Recognizing a helix end on a LysR family regulator

A binder at this site must satisfy greasy side chains, polar side chains and exposed backbone within one small area. The target, a LysR family transcriptional regulator from Gammaproteobacteria, offers the end of a helix, a neighbouring loop and the face of another helix. Any polar group covered there gives up water and needs a partner in return. The binder is a nanobody, and both chains are numbered sequentially, without an antibody numbering scheme. All structures and outcomes are computed predictions of the interface, not measurements.

Target sequence: MKTDLNDLYYFVKVVQHGGFASASREIDIPKSKLSRRILLLEERLGVRLINRNTRQFDVTELGREYYHQCQNMILGAEAAQQVIERNQAEPCGAV

Starting nanobody: QVQLQESGGGLVQAGGSLRLSCAASGNISSNYPMGWYRQAPGKEREFVAAIFGNGGTSYADSVKGRFTISRDNAKNTVYLQMNSLKPEDTAVYYCASDFGKYWGQGTQVTVSS

The predicted pose of the binder on its target:
Amino acid sequence: MKTDLNDLYYFVKVVQHGGFASASREIDIPKSKLSRRILLLEERLGVRLINRNTRQFDVTELGREYYHQCQNMILGAEAAQQVIERNQAEPCGAV
Amino acid sequence: QVQLQESGGGLVQAGGSLRLSCAASGNISSNYPMGWYRQAPGKEREFVAAIFGNGGTSYADSVKGRFTISRDNAKNTVYLQMNSLKPEDTAVYYCASDFGKYWGQGTQVTVSS
């Protein structure tokens, strides 16, 4: 995997919350870091995911498709973690 | 699971207005992007508008300045105000959660000249 999966998580949150400032507050990651990591992601991919030519936050058509796939990947990672946590499930009742 | 139900479609003369509604039910969060897509006969489904968790909006170029998306989080409802309608806006309009994770069944909008 050539892409840092944390960058996909950052991208999902930025899109979900409609901007870098909103995402920064939600996930407690500095706005400047989110912006830099997503810019580097776009440069590595050779595409624009977020439209920076407007005053308002906007997502490109490819960015909307990429978001959808990134969210499925993140949900898959969470499901894998749930398998481990379920195997360590709390005992039933107070003993 | 999320269920989406559109309403407000119909027949309207060119230059007229319609307001579409999309009621969401199930495990829906105000943080998920909500939006509208449309599909005209013989064409691919295309993006129309979206509203993000922070209330920010995005529009396709073909509808900017004419359509306005809004959300009422208390009612879990998203609206599409469509003004200055053109025959080219004739399509089935679909409500979508999370850029197409969940879809409504669609509502027909027909704009006559």
């Amino acid at each position: 995997m050539k892409t840092d999966l944390n960058d996909l998580y950052y991208f999902v949150k930025v899109v979900q919350h409609g901007g870098f400032a909103s995402a920064s507050r939600e996930i407690d990651i500095p706005k400047s870091k989110l912006s830099r990591r997503i810019l580097l992601l776009e440069e590595r991919l050779g595409v624009r995911l977020i439209n920076r030519n407007t005053r308002q936050f906007d997502v490109t058509e490819l960015g909307r498709e990429y978001y959808h796939q990134c969210q499925n990947m993140i949900l898959g990672a969470e499901a894998a973690q749930q398998v481990i946590e379920r195997n360590q499930a709390e005992p039933c009742g107070a003993v | 699971q999320v269920q989406l139900q559109e309403s407000g479609g119909g027949l309207v003369q060119a230059g007229g207005s319609l307001r579409l509604s999309c009621a969401a039910s199930g495990n829906i969060s105000s943080n998920y992007p909500m939006g509208w897509y449309r599909q005209a006969p013989g064409k691919e489904r295309e993006f129309v508008a979206a509203i993000f968790g922070n209330g920010g909006t995005s529009y396709a170029d073909s509808v900017k300045g004419r359509f306005t998306i809004s959300r009422d989080n208390a009612k879990n409802t998203v609206y599409l105000q469509m003004n200055s309608l053109k025959p080219e806006d004739t399509a089935v309009y679909y409500c979508a959660s999370d850029f197409g994770k969940y879809w409504g069944q669609g509502t027909q909008v027909t704009v006559s000249s």

The nanobody's CDR1 and CDR2 meet the helix end at the target's Val15 to Gly18, while CDR3 lies against the target's Arg64, Tyr67 and Gln71. Each design is compared with its parent, the best design up to that point.

Here the binder carries D98L and G100L, and is predicted to bind far less well than the parent. In CDR3, Asp98 hydrogen-bonds to the target's Tyr67 and Gln71, while Gly100 only grazes the target's His68. Leucine cannot make those side-chain bonds, a plausible cost, but no reliable pose emerges to show it.

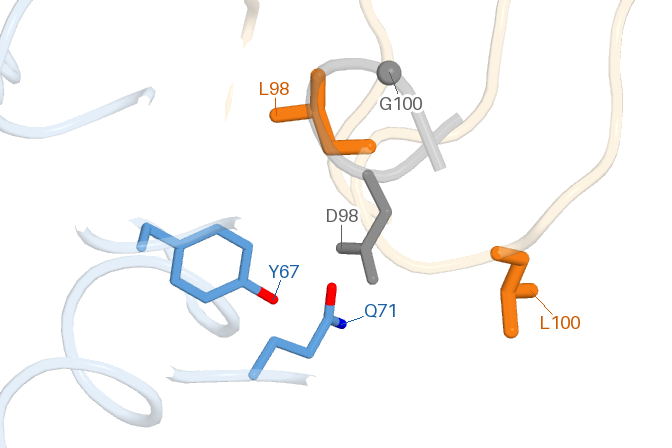
D98L and G100L beside the target's Tyr67 and Gln71, with old side chains gray, new ones orange and target residues blue. Only one of the repeated predictions is pictured each time, with dashes for its possible hydrogen bonds; a bond that most other predictions lack is treated as absent in the text.

For P33M with F52V, the model expects binding to fall sharply. Pro33 in CDR1 rests on the target's Gln16, and Phe52 in CDR2 spans the target's Val15, Gly18, Phe57 and Val59. Valine is probably too short to cover that patch, although the variant's placement is uncertain.

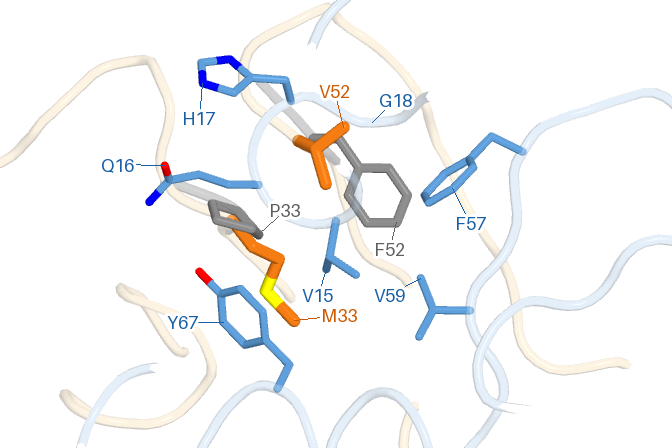
F52V and P33M laid onto the parent's pose, near the target's Val15 to Gly18, Phe57 and Val59.

G100P with K101S seems, in the model, to hurt binding. Both parent residues only skim the target, near its His68 and Leu75, so contacts explain little. Proline may restrict the CDR3 backbone, but there is no dependable pose to check.

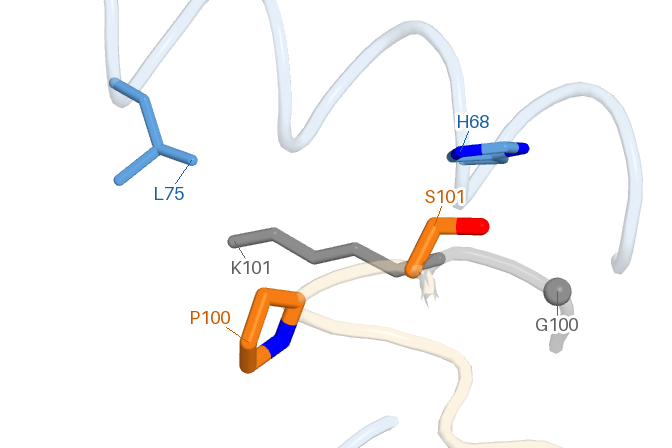
K101S and G100P laid onto the parent's pose, beside the target's His68 and Leu75.

Grafting P33I and F52Y onto the parent greatly improves its predicted grip. Where proline reaches only the target's Gln16, Ile33 also meets its Val15 and Tyr67, bridging the two helices. Tyr52 keeps the phenylalanine's contacts, and the binder's Ser58 gains a hydrogen bond to the backbone of the target's Phe57. Broader nonpolar packing is a likely reason, though neither edit is tested alone. This design becomes the parent.

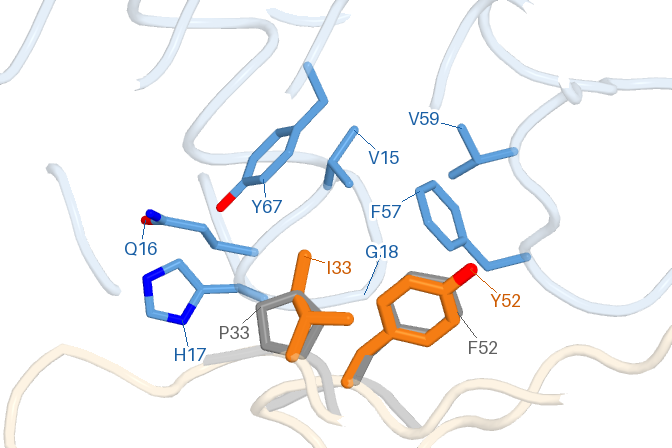
F52Y and P33I among the target's Val15, Gln16, Phe57 and Tyr67.

With N54S and G56N in CDR2, computed affinity increases. Asn54 bonds to the target's Ser22 and to the backbone of its His17 and Gly18. The smaller Ser54 holds only His17, and Asn56 takes over the Gly18 bond from a position that had no steady contact. The binder's Tyr52 shifts from the target's Val15 toward Gln16 and His17, and the binder's Asp98 loses its bond to Tyr67. Sharing the backbone bonds between two residues may seat the loop better. Both edits are carried forward.

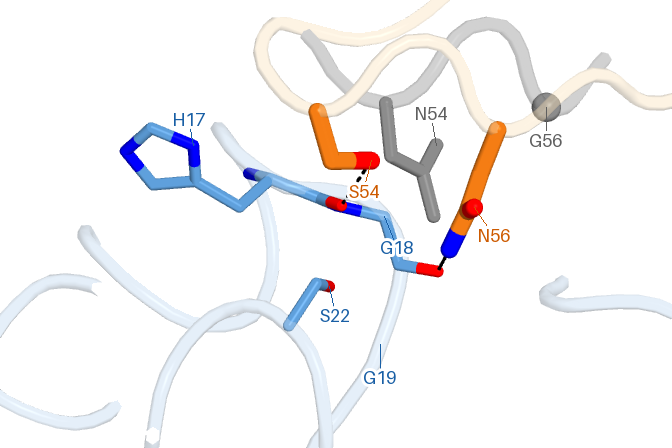
N54S and G56N at the target's His17, Gly18 and Ser22.

With Y52N and D98T, predicted binding deteriorates severely. The edits remove a ring lying across the target's Gln16 to Gly18 and Phe57, and a carboxylate bonded to the target's Gln71. Either loss could matter, and the model finds no convincing pose.

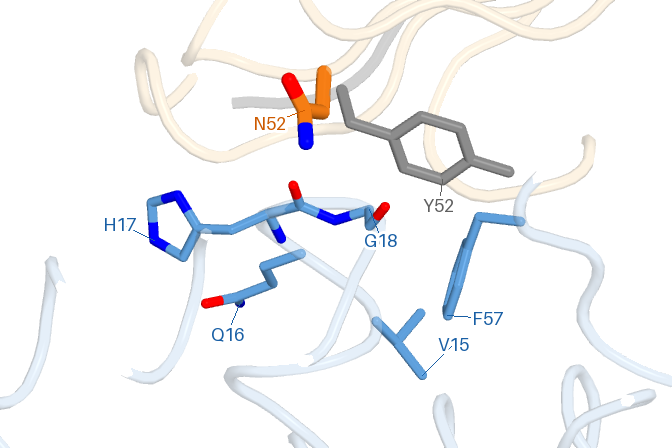
Y52N laid onto the parent's pose, against the target's Val15 to Gly18 and Phe57.

The next design, carrying S54N and D98S, underperforms the parent in predicted binding. Asn54 recovers its bonds to the target's Gly18 and Ser22, and the binder's Tyr52 slips back toward Val15. Ser98 scarcely reaches the target, giving up the aspartate's bond to Gln71 and backbone bond to His68. The added bonds in CDR2 apparently do not repay the other changes.

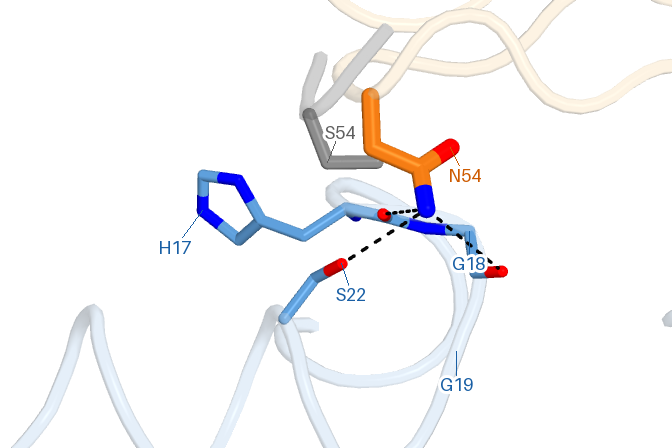
S54N beside the target's His17, Gly18 and Ser22.

For Y32D with S54Y, the model expects a steep fall in binding. Tyr32 in CDR1 leans on the target's Gln16 and His17, whereas Asp32 makes no lasting contact. Tyr54 reaches the target's Glu26 with a hydrogen bond but forfeits the serine's bond to the His17 backbone. The binder's Tyr52 also leaves Gln16 and His17, suggesting a looser hold on the helix end.

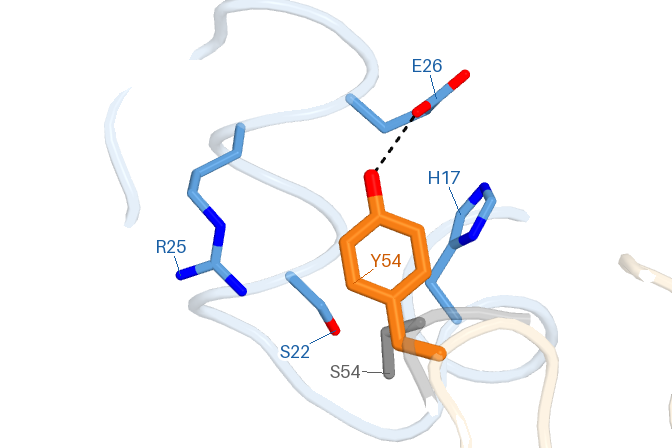
S54Y among the target's His17, Ser22, Arg25 and Glu26.

Y32F with N56S appears to weaken modelled binding. Phe32 keeps the ring yet loses steady contact with the target's Gln16 and His17. Ser56, shorter than asparagine, no longer bonds to the backbone of the target's Gly18. Two conservative edits thus each give up a contact.

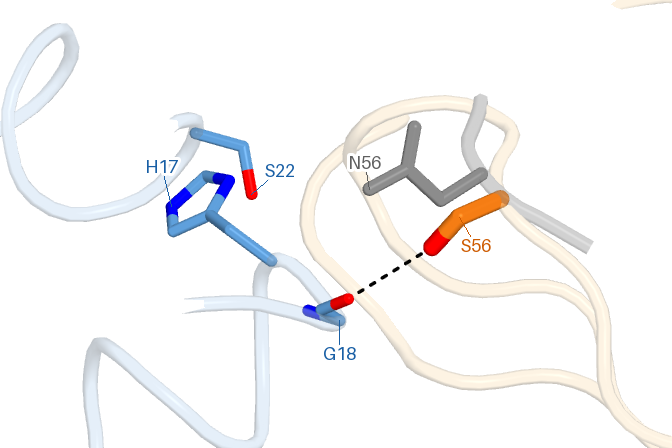
N56S near the target's His17, Gly18 and Ser22.

Introducing Y52F and S58D greatly loosens the predicted grip. Tyr52 loses only its hydroxyl, while Ser58, which touches the target's Gln56 and bonds to its Phe57 backbone, becomes charged. Repulsion from the target's own Asp58 nearby is plausible, though no trustworthy pose confirms it.

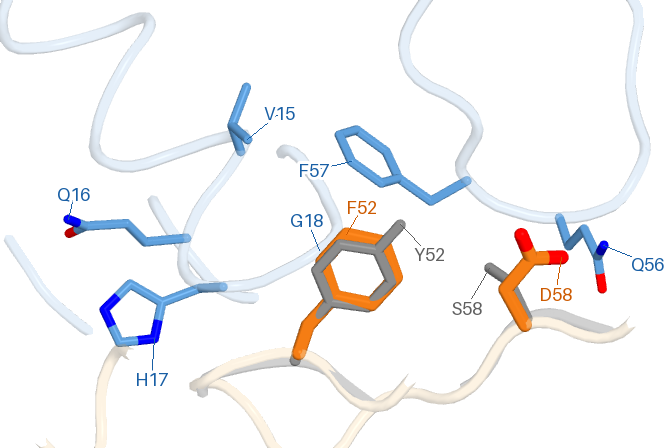
Y52F and S58D laid onto the parent's pose, near the target's Val15 to Gly18, Gln56 and Phe57.

Computed affinity of the G53N and S58G variant decreases markedly. Asn53 preserves the glycine's backbone bond to the target's Gln16 and adds contact with His17. Gly58 loses the bond to the target's Phe57 and nearly all contact with Gln56. That loss, or extra flexibility, may outweigh the new bonds that the binder's Asn56 makes to the target's His17 and Ser22.

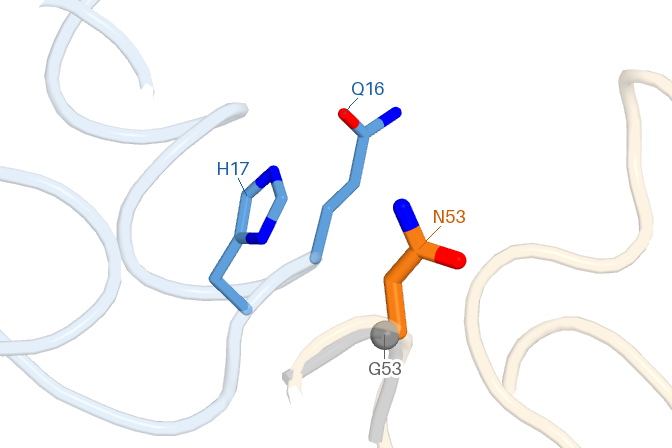
G53N beside the target's Gln16 and His17.

Under Y59F and F99Q, predicted binding deteriorates greatly. Phe59 retains the tyrosine's backbone bond to the target's Gln56. In CDR3, Phe99 sits among the target's Val15, Val59, Arg64 and Tyr67, and Gln99 keeps all but Val59 while bonding to Arg64. An amide is probably a poor substitute for a ring in these largely nonpolar surroundings.

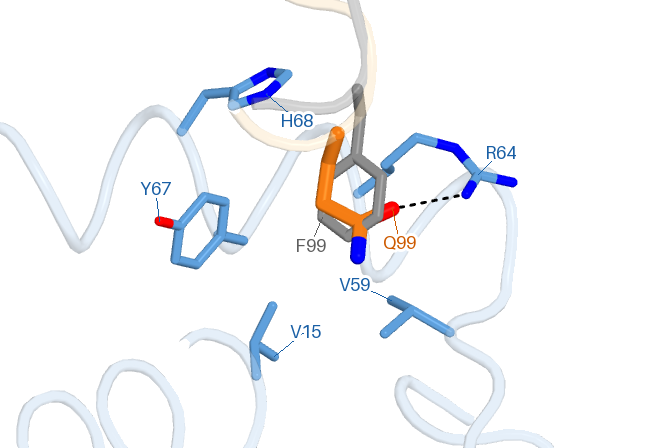
F99Q among the target's Val15, Val59, Arg64 and Tyr67.

A binder carrying Y32D and S54R falls far short of the parent in predicted binding. Asp32 again loses touch with the target. Arg54 drops the backbone bond to the target's His17 and brings a positive charge close to the target's Arg25. Since this design shares Y32D with the Tyr54 design, position 54 cannot be blamed alone in either.

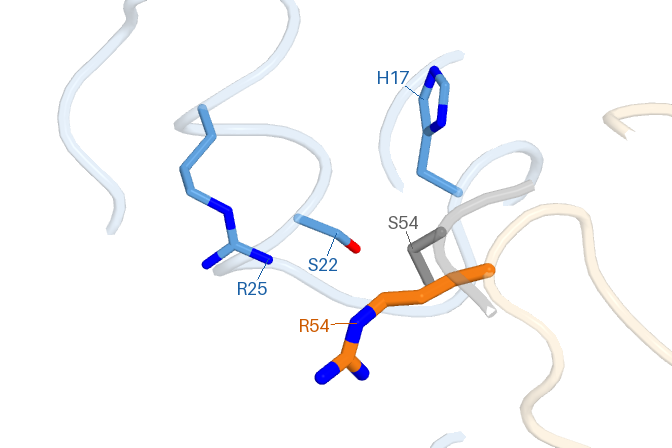
S54R near the target's His17, Ser22 and Arg25.

For Y52F with G53S, the model expects binding to hold. Phe52 makes the same contacts as tyrosine, and Ser53 keeps the backbone bond to the target's Gln16 while touching His17. The hydroxyl at 52 therefore looks dispensable, which points toward S58D in the earlier pairing. The parent is retained.

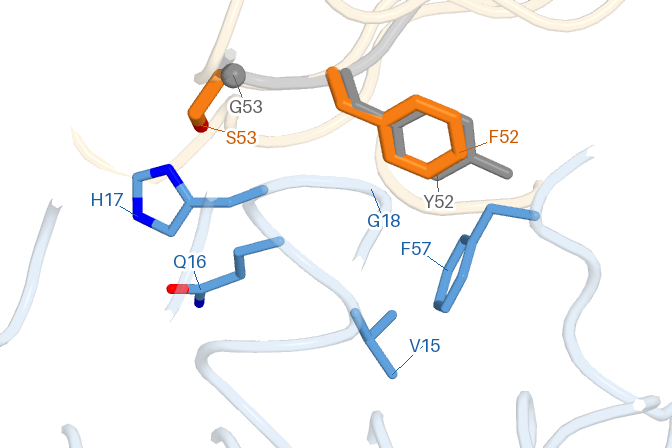
Y52F and G53S against the target's Val15 to Gly18 and Phe57.

S54Q with F99T looks very damaging to predicted binding. Glutamine lengthens the residue bonded to the target's His17, and threonine is probably too small to fill the ring's place between the target's Val15 and Tyr67. Without a credible pose, both explanations remain tentative.

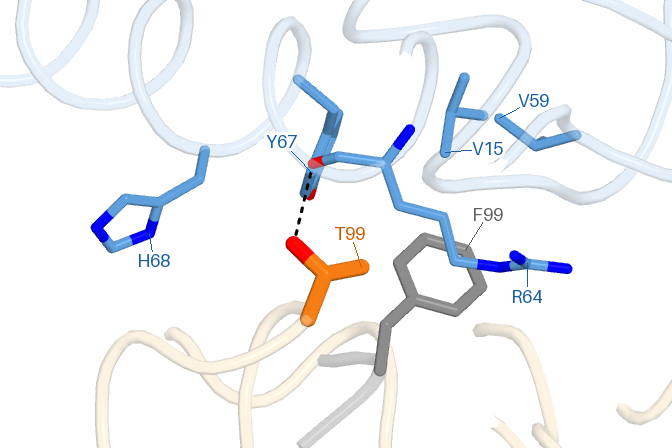
F99T among the target's Val15, Val59, Arg64 and Tyr67.

Adding G53V and S58T tightens the predicted grip. Val53 keeps the backbone bond to the target's Gln16 and lays a nonpolar side chain against Gln16 and His17. Thr58 stays on the target's Gln56, though the bond to Phe57 goes. The binder's Asn31 gains a bond to Gln16, and its Asn56 gains bonds to His17 and Ser22. Closer enclosure of the helix end may explain the pair's benefit, and this design becomes the parent.

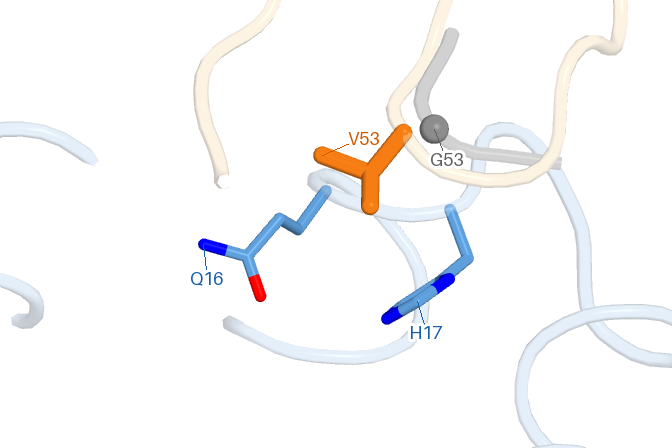
G53V against the target's Gln16 and His17.

With I33K and Y52N, computed affinity decreases drastically. Lysine puts a charge where Ile33 meets the target's Val15 and Tyr67, and asparagine removes the ring at 52. Both presumably spoil the nonpolar packing, but the pose is unresolved.

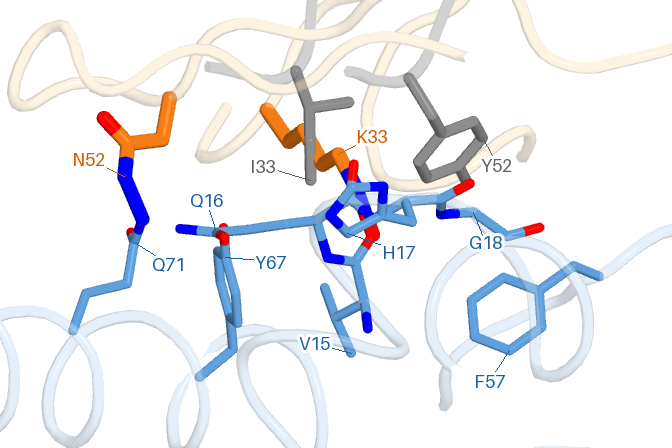
I33K and Y52N laid onto the parent's pose, near the target's Val15 to Gly18, Phe57 and Tyr67.

The best design overall carries P33I, F52Y, G53V, N54S, G56N and S58T. It has a confidently modelled interface and is predicted to bind far better than the starting nanobody.

Final nanobody: QVQLQESGGGLVQAGGSLRLSCAASGNISSNYIMGWYRQAPGKEREFVAAIYVSGNTTYADSVKGRFTISRDNAKNTVYLQMNSLKPEDTAVYYCASDFGKYWGQGTQVTVSS

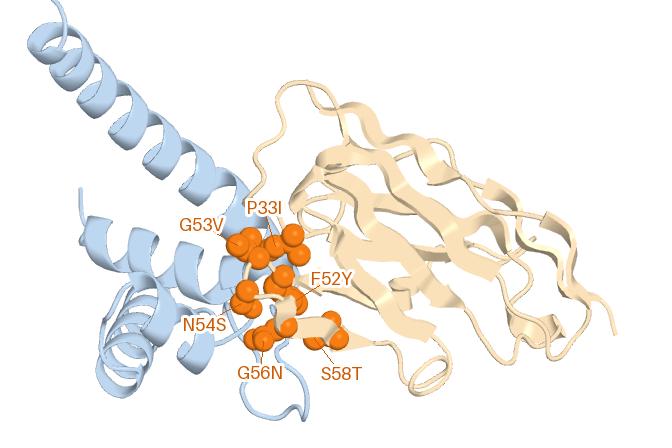
The final complex, with the target pale blue, the binder pale orange and side chains that differ from the start as orange spheres.

The predictions favor nonpolar packing bordered by hydrogen bonds, many of them to the target's backbone. The binder's Ile33 and Phe99 cover the target's Val15 and Tyr67, while an aromatic ring at 52 and valine at 53 enclose the helix end. Serine at 54 and asparagine at 56 suit the target's His17, Gly18 and Ser22. Threonine or serine at 58 rests on the target's Gln56, and aspartate at 98 bonds to its Gln71. Tyr32 is also best retained.

Because the edits come in pairs, the cautions are inferences. The predictions disfavor replacing the rings at 52 and 99 with small or polar residues, placing long side chains at 54, removing the carboxylate at 98, and introducing charge at 32, 33 or 58. An extra hydrogen bond seems worthwhile only when the surrounding fit survives.